Designing an antibody Fv against a DeoR-type helix-turn-helix protein

The most distinctive residue of this site is a tyrosine set in a glycine-rich loop. It belongs to the target, an HTH deoR-type domain-containing protein from Eubacteriales. All structures and binding effects here are computed, and nothing is measured.

Target: MQGTAERRAEIMKKLCRRRKDTIGNLAHELGVSERTVRRDLEALSLSEPIYTQSGRYGGGVYVDEGYSLSRMYMTEEELNVLHKLADFADKQDPCTLSEEEKKQLRAMIAVYTKPKINRKGV

Starting Fv: VH: QVQLQQSGAELVRPGTSVKVSCKASGYDFTNSSMEWIKQRPGQGLEWIGVIIPKKGYTNYNEKFRVKATLTADKSSSTAYMQLSSLTSDDSAVYFCARISDDYWGQGTLVTVSA VL: DIVMTQAAPSVPVTPGESVSISCRSSKSLLYSDGDSNLFWFLQRPGQSPQVLIYRASNRASGVPDRFSGSGSGTAFTLRISRVEAEDVGVYYCMQNSEIRKTFGSGTRLEIK

A model of the two together, with the target as the first chain:
């Protein structure tokens, strides 16, 4: 028995594994129309970090880099500690961290922060 | 009548930054991707990254993750690429494009010279 | 990242003859629906690139039928029959299978 919620969960599983797919391929694998997949992606985009790219010669559906259904994300308290450390490094003069290392530290914080989803009209 | 109009050529010194603009018209800029491509003189094409203006989503080729920063101004339908800590290796023509629609800017020559 | 290899940096051709340009990918570009997400571009001297072929074998709008693409998975070929002077330029393959697109190094078509 496959309902709308079950189909949408499968879409997220496929995207998180593949990082990119096409509406046509998703429709093929799920046995539904492309219109149905588009509606599913619109609904998913309200709460999931997925993005679509349209194009007459080929579009795509992407999941945010680093997002994973199984990723453990930090608590607010843990993130606050890391943000304080990153802020300290930014203010240190001279700083023992290079500009590349500072960028990497911020990227690491982003990896373990649950992605925010802006809901239009909510 | 999609049009991507890029800013003019830049002559800059090593160690500085430069910001190239790409003004878009004729399509839904806010909800559509914009990509950037590098081509050094007489060389091939390198994909730099993509931005989707609506939420500022970006993804970069790892070679450019530190070098390039992609931004967009939704109100002016203009995409930007900033290149930092310029060296002679950054001298190239840079294109903005909607690759999968076959819409390309005219290219912006950046020359890094002492 | 997926590496795109164009082994020939240039290909000479006599006008009116046919030529084939090869491209290989380090990973399969094949989807379950049978499509391979491979582009071919032409960049004429002093111009921006233009799409010739998308999804390995489909001609873009306005591209003459003497251009054809073939191949699937990891190996792809662009064929240009009855080569004309206007075909001079550099031909690139590109994978669009991942968000981080990658191009081949290019193959320059030279008229003898």
């Amino acid at each position: 028995m496959q309902g709308t919620a079950e189909r949408r969960a499968e879409i997220m599983k496929k995207l998180c594994r593949r990082r990119k797919d096409t509406i046509g391929n998703l429709a093929h694998e799920l046995g539904v129309s492309e219109r149905t997949v588009r509606r599913d992606l619109e609904a998913l985009s309200l709460s999931e970090p997925i993005y679509t790219q349209s194009g007459r010669y080929g579009g795509g559906v992407y999941v945010d880099e680093g997002y994973s259904l199984s990723r453990m994300y930090m608590t607010e308290e843990e993130l606050n500690v890391l943000h304080k450390l990153a802020d300290f490094a930014d203010k240190q003069d001279p700083c023992t961290l290079s500009e590349e290392e500072k960028k990497q530290l911020r990227a690491m914080i982003a990896v373990y922060t649950k992605p925010k989803i802006n809901r239009k009209g909510v | 009548q999609v049009q991507l109009q890029q800013s003019g050529a830049e002559l800059v010194r090593p160690g500085t930054s430069v910001k190239v603009s790409c003004k878009a018209s004729g399509y839904d800029f806010t909800n559509s991707s914009m990509e950037w491509i590098k081509q050094r003189p007489g060389q091939g094409l390198e994909w730099i990254g993509v931005i989707i203006p609506k939420k500022g989503y970006t993804n970069y080729n790892e070679k450019f993750r530190v070098k390039a920063t992609l931004t967009a101004d939704k109100s002016s339908s203009t995409a930007y690429m900033q290149l930092s800590s310029l060296t002679s290796d950054d001298s190239a023509v840079y294109f903005c494009a909607r690759i999968s629609d076959d819409y390309w800017g005219q290219g912006t020559l950046v020359t890094v010279s002492a | 990242d997926i590496v795109m290899t164009q082994a020939a940096p240039s290909v000479p051709v006599t006008p009116g003859e046919s030529v084939s340009i090869s491209c290989r990918s380090s990973k399969s570009l094949l989807y379950s629906d049978g499509d391979s997400n491979l582009f071919w571009f032409l960049q004429r001297p002093g111009q921006s690139p233009q799409v010739l072929i998308y999804r390995a074998s489909n001609r873009a709008s306005g591209v003459p039928d003497r251009f054809s693409g073939s191949g699937s998975g990891t190996a792809f070929t662009l064929r240009i029959s009855r080569v004309e002077a206007e075909d001079v330029g550099v031909y690139y393959c590109m994978q669009n299978s991942e968000i981080r697109k990658t191009f081949g190094s290019g193959t320059r078509l030279e008229i003898k």

H: and L: mark the antibody's heavy and light chains, and unprefixed residues are the target's. Numbering is sequential along each chain.

Initially that tyrosine, Y57, lies against L:F39, L:V51, L:Y54, L:A60 and H:D102. CDR-H3 follows its loop, CDR-H2 covers Y51, CDR-L1 meets the helix carrying N25 and H28, and CDR-L3 reaches K20. Each step is compared with the baseline, the best design so far.

Step 1. There is reason to expect that L:N96T/L:E98Q, in CDR-L3, weakens binding. L:T96 keeps the hydrogen bonds to K20, and L:Q98 bonds to E65 where the glutamate only grazed K20. However, the pose shifts, and CDR-L1 loses some contacts with N25 and E29, which may outweigh the gains.

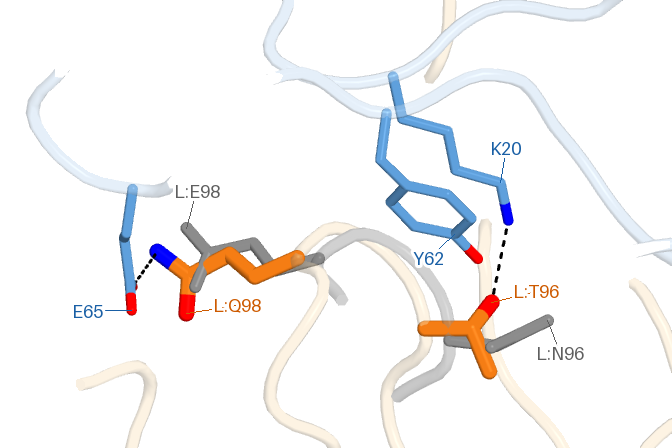
L:N96T/L:E98Q near K20, Y62 and E65, with the old binder overlaid on the new pose, old side chains gray, new ones orange and target residues blue. Throughout, dashed lines are the polar contacts of just the one model drawn; the text counts only contacts that most of the models share.

Step 2. The H:Y103F/L:S32G variant is a weaker predicted binder than the baseline. In CDR-H3, either ring rests against R56. In CDR-L1, glycine keeps the backbone bonds to N25 and H28 but gives up serine's contacts with E29. That loss or a floppier loop could be responsible, though neither substitution is tested alone.

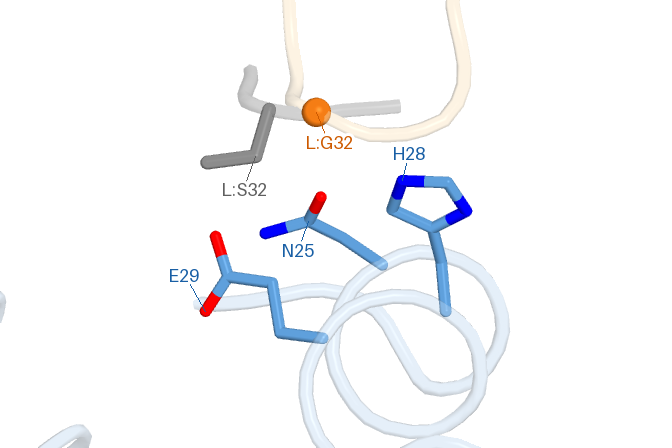
L:S32G beside N25, H28 and E29.

Step 3. The binder bearing L:Y54L/L:A60V is predicted to underperform the baseline badly. Both positions, one framework and one CDR-L2, still touch Y57, but L:F39 no longer does, and H:S100 loses its bond to G58. Swapping a flat ring and a methyl for branched side chains probably distorts the tyrosine's pocket.

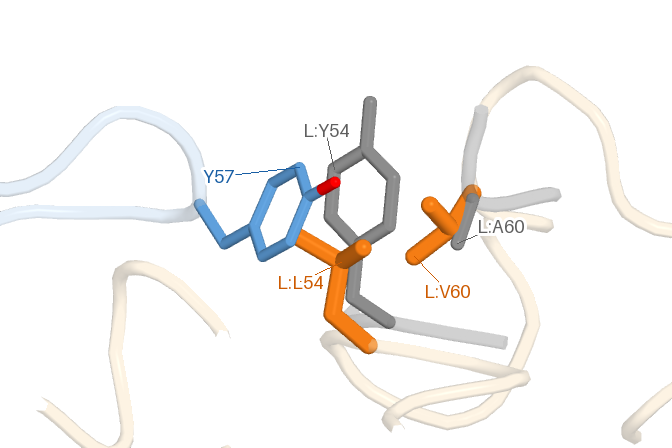
L:Y54L/L:A60V around Y57.

Step 4. H:D101F, in CDR-H3, can be expected to weaken binding. Aspartate lies against G55 and hydrogen-bonds with R56, whereas phenylalanine finds no lasting contact. The pose shifts, adding contacts with Q53 but costing H:S100 its bonds to Y57 and G58. The small polar side chain seems to keep the two loops aligned.

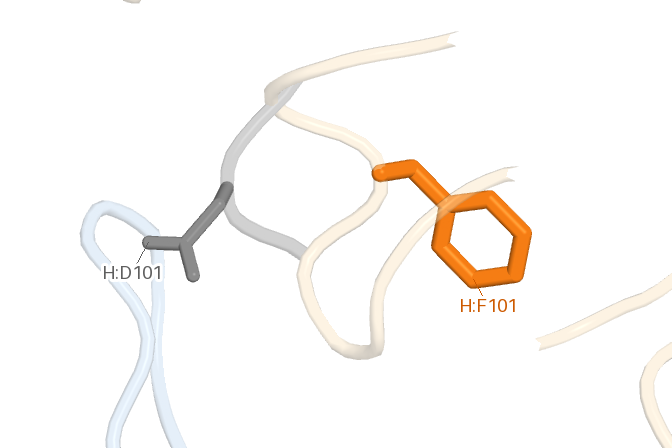
H:D101F, with the old binder overlaid on the new pose.

Step 5. The L:Y31E/L:D33N variant is about level with the baseline in predicted binding. In CDR-L1, L:E31 keeps tyrosine's packing and adds a hydrogen bond to T22, but brings its charge near D21, so the effects may cancel. L:N33 retains aspartate's contacts except a bond to the backbone of N25. The starting design remains the baseline.

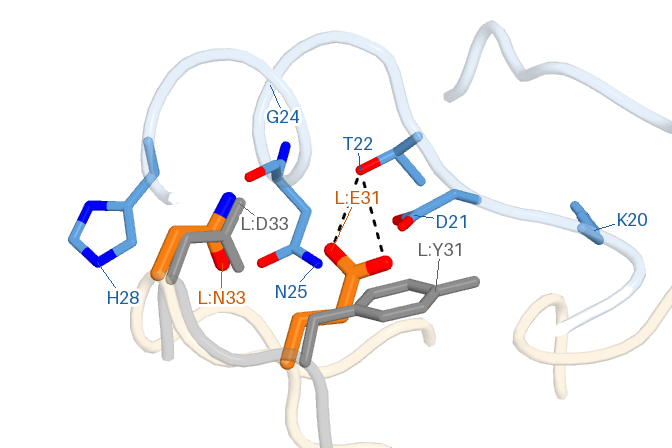
L:Y31E/L:D33N with D21, T22, N25 and H28.

Step 6. The binder bearing L:D33N/L:I99V is predicted to outperform the baseline. L:N33 again fits against N25 and H28. In CDR-L3, valine keeps isoleucine's contact with Y62 and also touches R19, while the L:E98 backbone gains a bond to K20. A shorter side chain may let this loop settle closer, although its contribution is not isolated. Both substitutions carry forward.

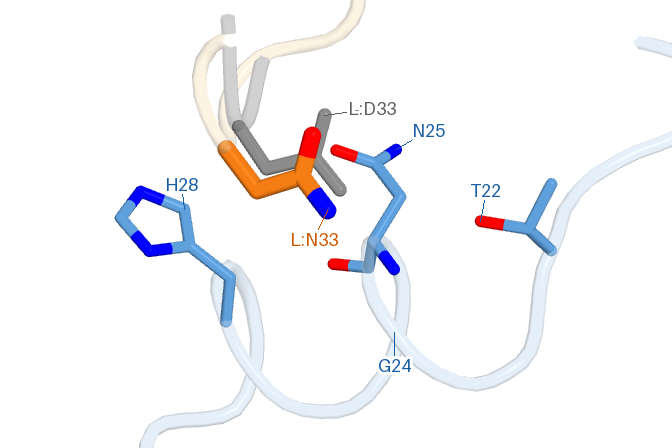
L:D33N among T22, G24, N25 and H28.

Step 7. There is reason to expect that H:S100Y/L:S32L strengthens binding. In CDR-H3, tyrosine preserves serine's backbone bonds to R56 and Y57, lies against Q53, G58 and G59, and hydrogen-bonds to K20 and Y62. Glycines leave the backbone exposed, which plausibly suits a flat ring. L:L32 loses serine's hydrogen bond to E29 but still touches it, and a shift in pose adds CDR-H2 contacts. The pair shares the credit and joins the baseline.

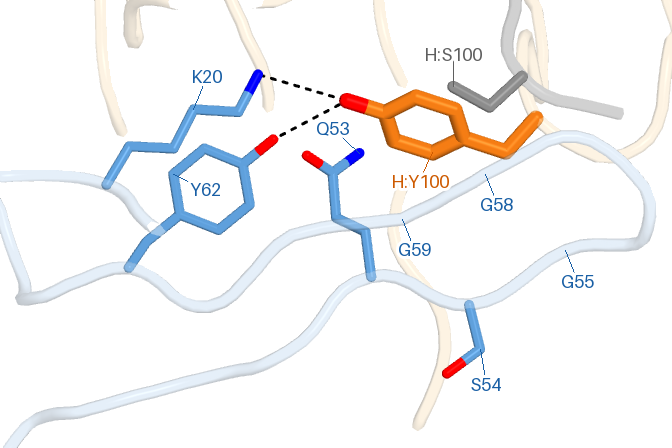
H:S100Y with K20, Q53, G58, G59 and Y62.

Step 8. The H:I52L/H:D101Q variant is a weaker modelled binder than the baseline. In CDR-H2, leucine meets Y51 as isoleucine does. Glutamine bonds to the backbone of S54 but forfeits aspartate's links to R56, which now include a salt bridge. Together with step 4, this points to the missing aspartate as the likelier cause.

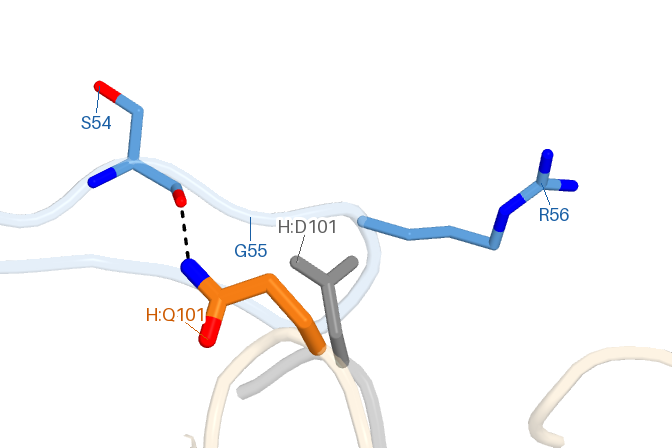
H:D101Q beside S54, G55 and R56.

Step 9. The binder bearing L:N33F falls far below the baseline in predicted binding. Asparagine nestles against N25 and H28, while phenylalanine holds no stable contact, and neighbouring L:L32 loses its backbone bonds to both residues. The ring is probably too bulky for CDR-L1 to stay seated on the helix.

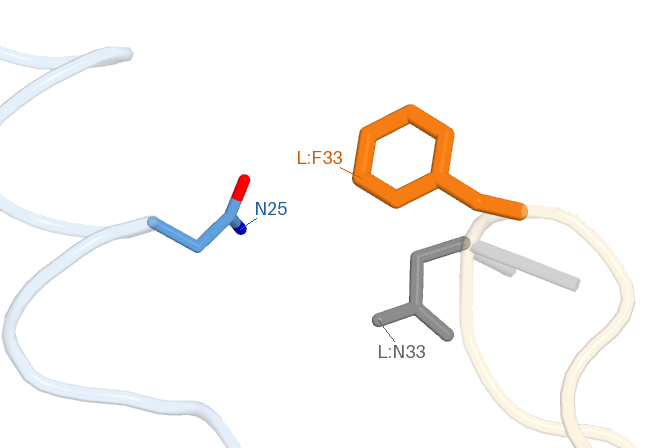
L:N33F near N25, with the old binder overlaid on the new pose.

Step 10. Expect H:Y100L/L:V99T to weaken binding. H:L100 keeps the backbone bonds and touches Q53 and G58, but loses G59 and has no hydroxyl for K20 or Y62. L:T99 keeps valine's contact with Y62 but not R19. Either loss could matter, as could the CDR-H2 contacts that also disappear.

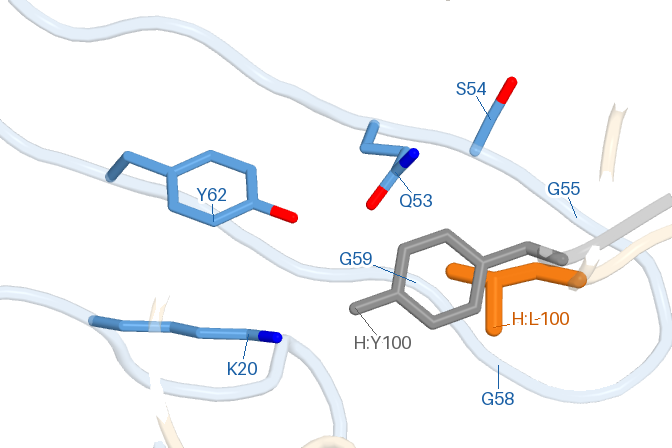
H:Y100L with K20, Q53, G58, G59 and Y62.

Step 11. The H:E35I/L:Y54R variant is a far weaker predicted binder than the baseline. In CDR-H1, glutamate only brushes Q53, and isoleucine has no consistent partner. In a different pose, L:R54 forms a salt bridge with D64 and touches Y67, in place of tyrosine's contact with Y57. The new charge pair apparently cannot make up for the original fit.

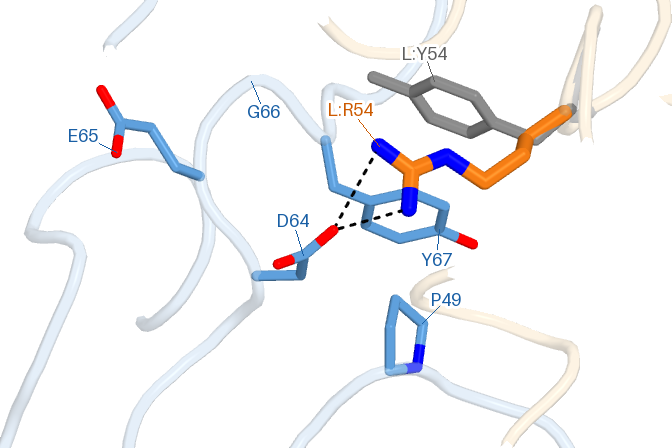
L:Y54R near D64 and Y67, with the old binder overlaid on the new pose.

Step 12. The binder bearing H:I52W/L:A60M is computed to trail the baseline by a wide margin. Tryptophan keeps the contact with Y51 and adds Y62, and methionine still touches Y57. Yet H:Y100 loses its hydrogen bonds to K20, R56 and Y62, suggesting that extra bulk at one or both positions disturbs CDR-H3.

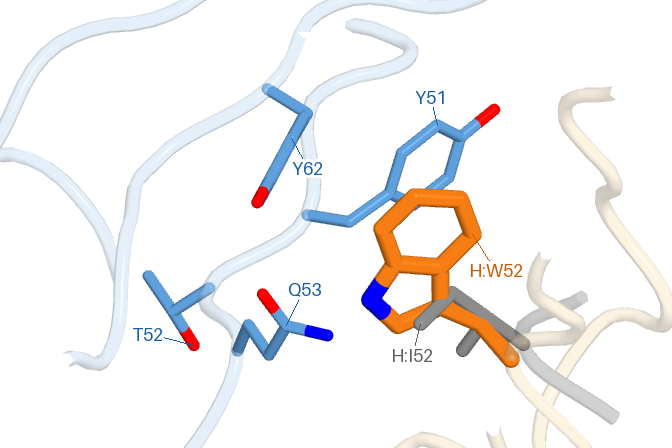
H:I52W with Y51, T52, Q53 and Y62.

Step 13. There is reason to expect that H:Y57H, in CDR-H2, strengthens binding. The binder's tyrosine spreads over P49, I50, Y51 and D64. Histidine keeps Y51 and engages Y62 through packing and a hydrogen bond, while H:Y100 gives up its own bond to Y62. New contacts from H:K55 to Y51, H:Y100 to G55 and L:V99 to K20 suggest that the smaller polar ring allows a closer fit. This becomes the baseline.

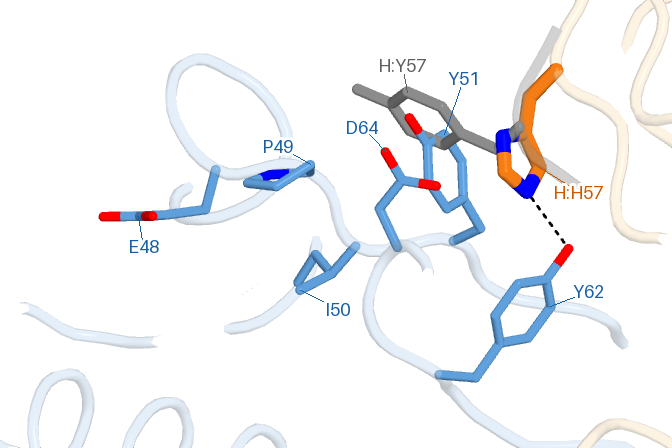
H:Y57H among P49, I50, Y51, Y62 and D64.

Step 14. The L:Y31Q/L:L32T variant is much like the baseline in predicted binding. Glutamine trades tyrosine's packing against T22 for hydrogen bonds to D21 and T22. Threonine gains a bond to E29 but loses leucine's backbone bond to H28. These look like even exchanges, and the baseline stays.

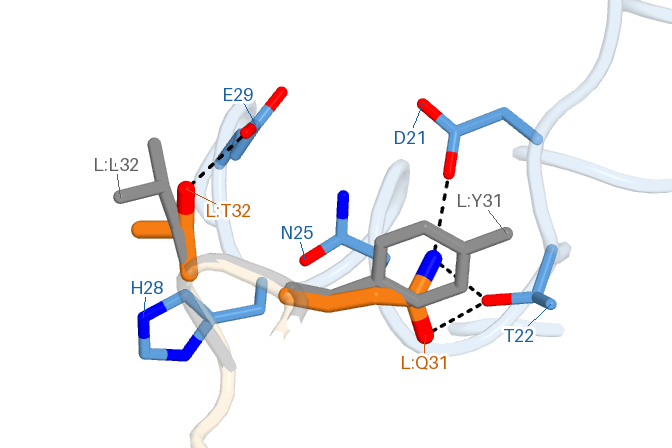
L:Y31Q/L:L32T with D21, T22, N25, H28 and E29.

Step 15. The binder bearing L:Y54M/L:V99S is predicted to do far worse than the baseline. Methionine still touches Y57, though without an aromatic face. Serine bonds to the backbone of R19 but abandons valine's packing against K20 and Y62, and H:H57 also loses Y62. Poorer packing at either site could explain the drop.

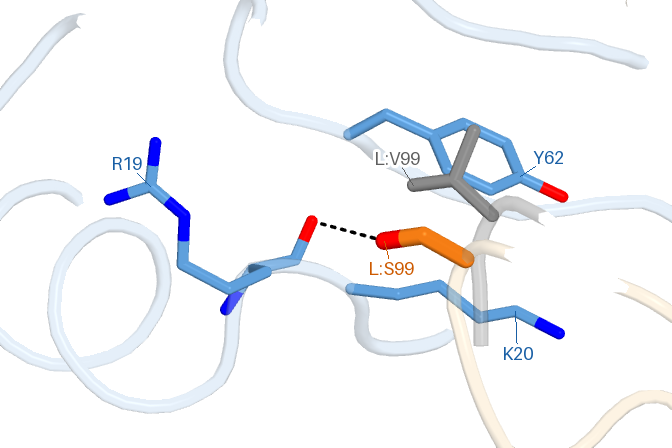
L:V99S beside R19, K20 and Y62.

Step 16. L:N33S can be expected to weaken binding. Serine keeps the backbone bond to N25 and the contact with H28, but no longer packs against N25. Across the interface, H:H57 loses Y62 and H:K55 loses Y51, for no obvious local reason. With step 9, this suggests the position needs a medium-sized side chain.

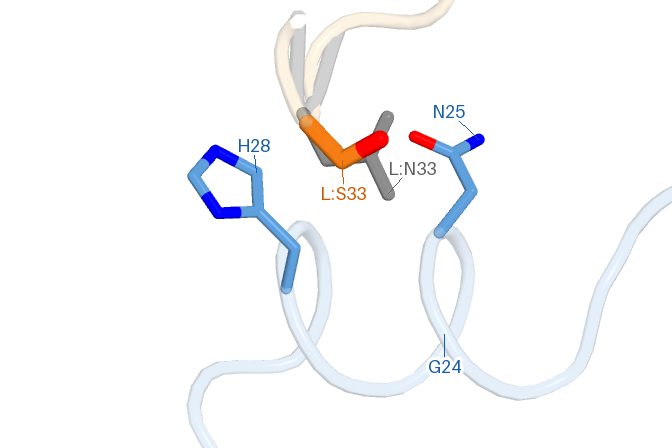
L:N33S beside G24, N25 and H28.

Step 17. The H:Y100W/H:D102M variant is a far weaker modelled binder than the baseline. Tryptophan keeps the backbone bonds and reaches G60, but loses tyrosine's bond to K20 and contact with G55. Methionine touches Y57 as aspartate does. Between them, H:D101 loses its salt bridge with R56, so the larger pair may strain CDR-H3.

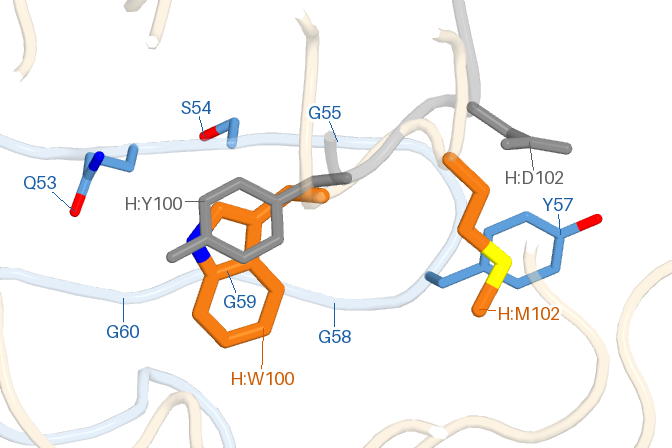
H:Y100W/H:D102M with Q53, G55, Y57, G58, G59 and G60.

The best design overall comes from step 13. It carries H:Y57H/H:S100Y/L:S32L/L:D33N/L:I99V and is predicted to bind far better than the start.

Final Fv: VH: QVQLQQSGAELVRPGTSVKVSCKASGYDFTNSSMEWIKQRPGQGLEWIGVIIPKKGHTNYNEKFRVKATLTADKSSSTAYMQLSSLTSDDSAVYFCARIYDDYWGQGTLVTVSA VL: DIVMTQAAPSVPVTPGESVSISCRSSKSLLYLNGDSNLFWFLQRPGQSPQVLIYRASNRASGVPDRFSGSGSGTAFTLRISRVEAEDVGVYYCMQNSEVRKTFGSGTRLEIK

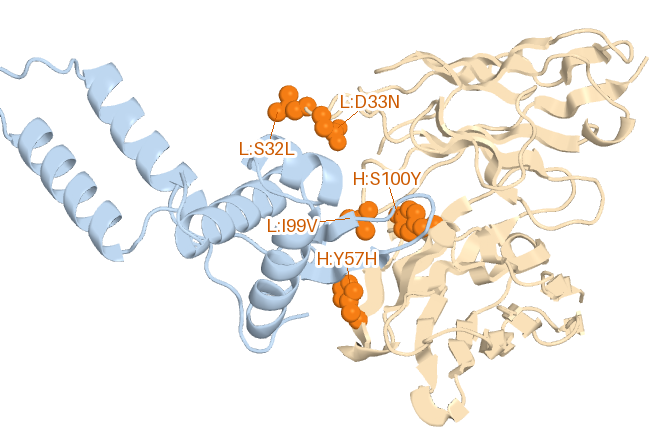
The final complex, with the target pale blue, the binder pale orange and side chains that differ from the start as orange spheres.

Along the target's glycine-rich loop, the predictions favor H:Y100, whose ring covers the glycines while its hydroxyl reaches K20, and H:D101, whose charge pairs with R56. Around Y57 they favor aromatic L:Y54 and small L:A60. Every variant altering either fares far worse, although each includes a second substitution.

Near Y51 and Y62, the predictions favor the moderate bulk of H:I52, H:H57 and L:V99. Against the helix they favor a medium-sized polar residue such as L:N33, with more freedom at L:Y31 and L:L32. They argue against large rings in place of L:N33 or H:D101, against crowding CDR-H3, and against gaining a hydrogen bond or salt bridge at the expense of existing packing.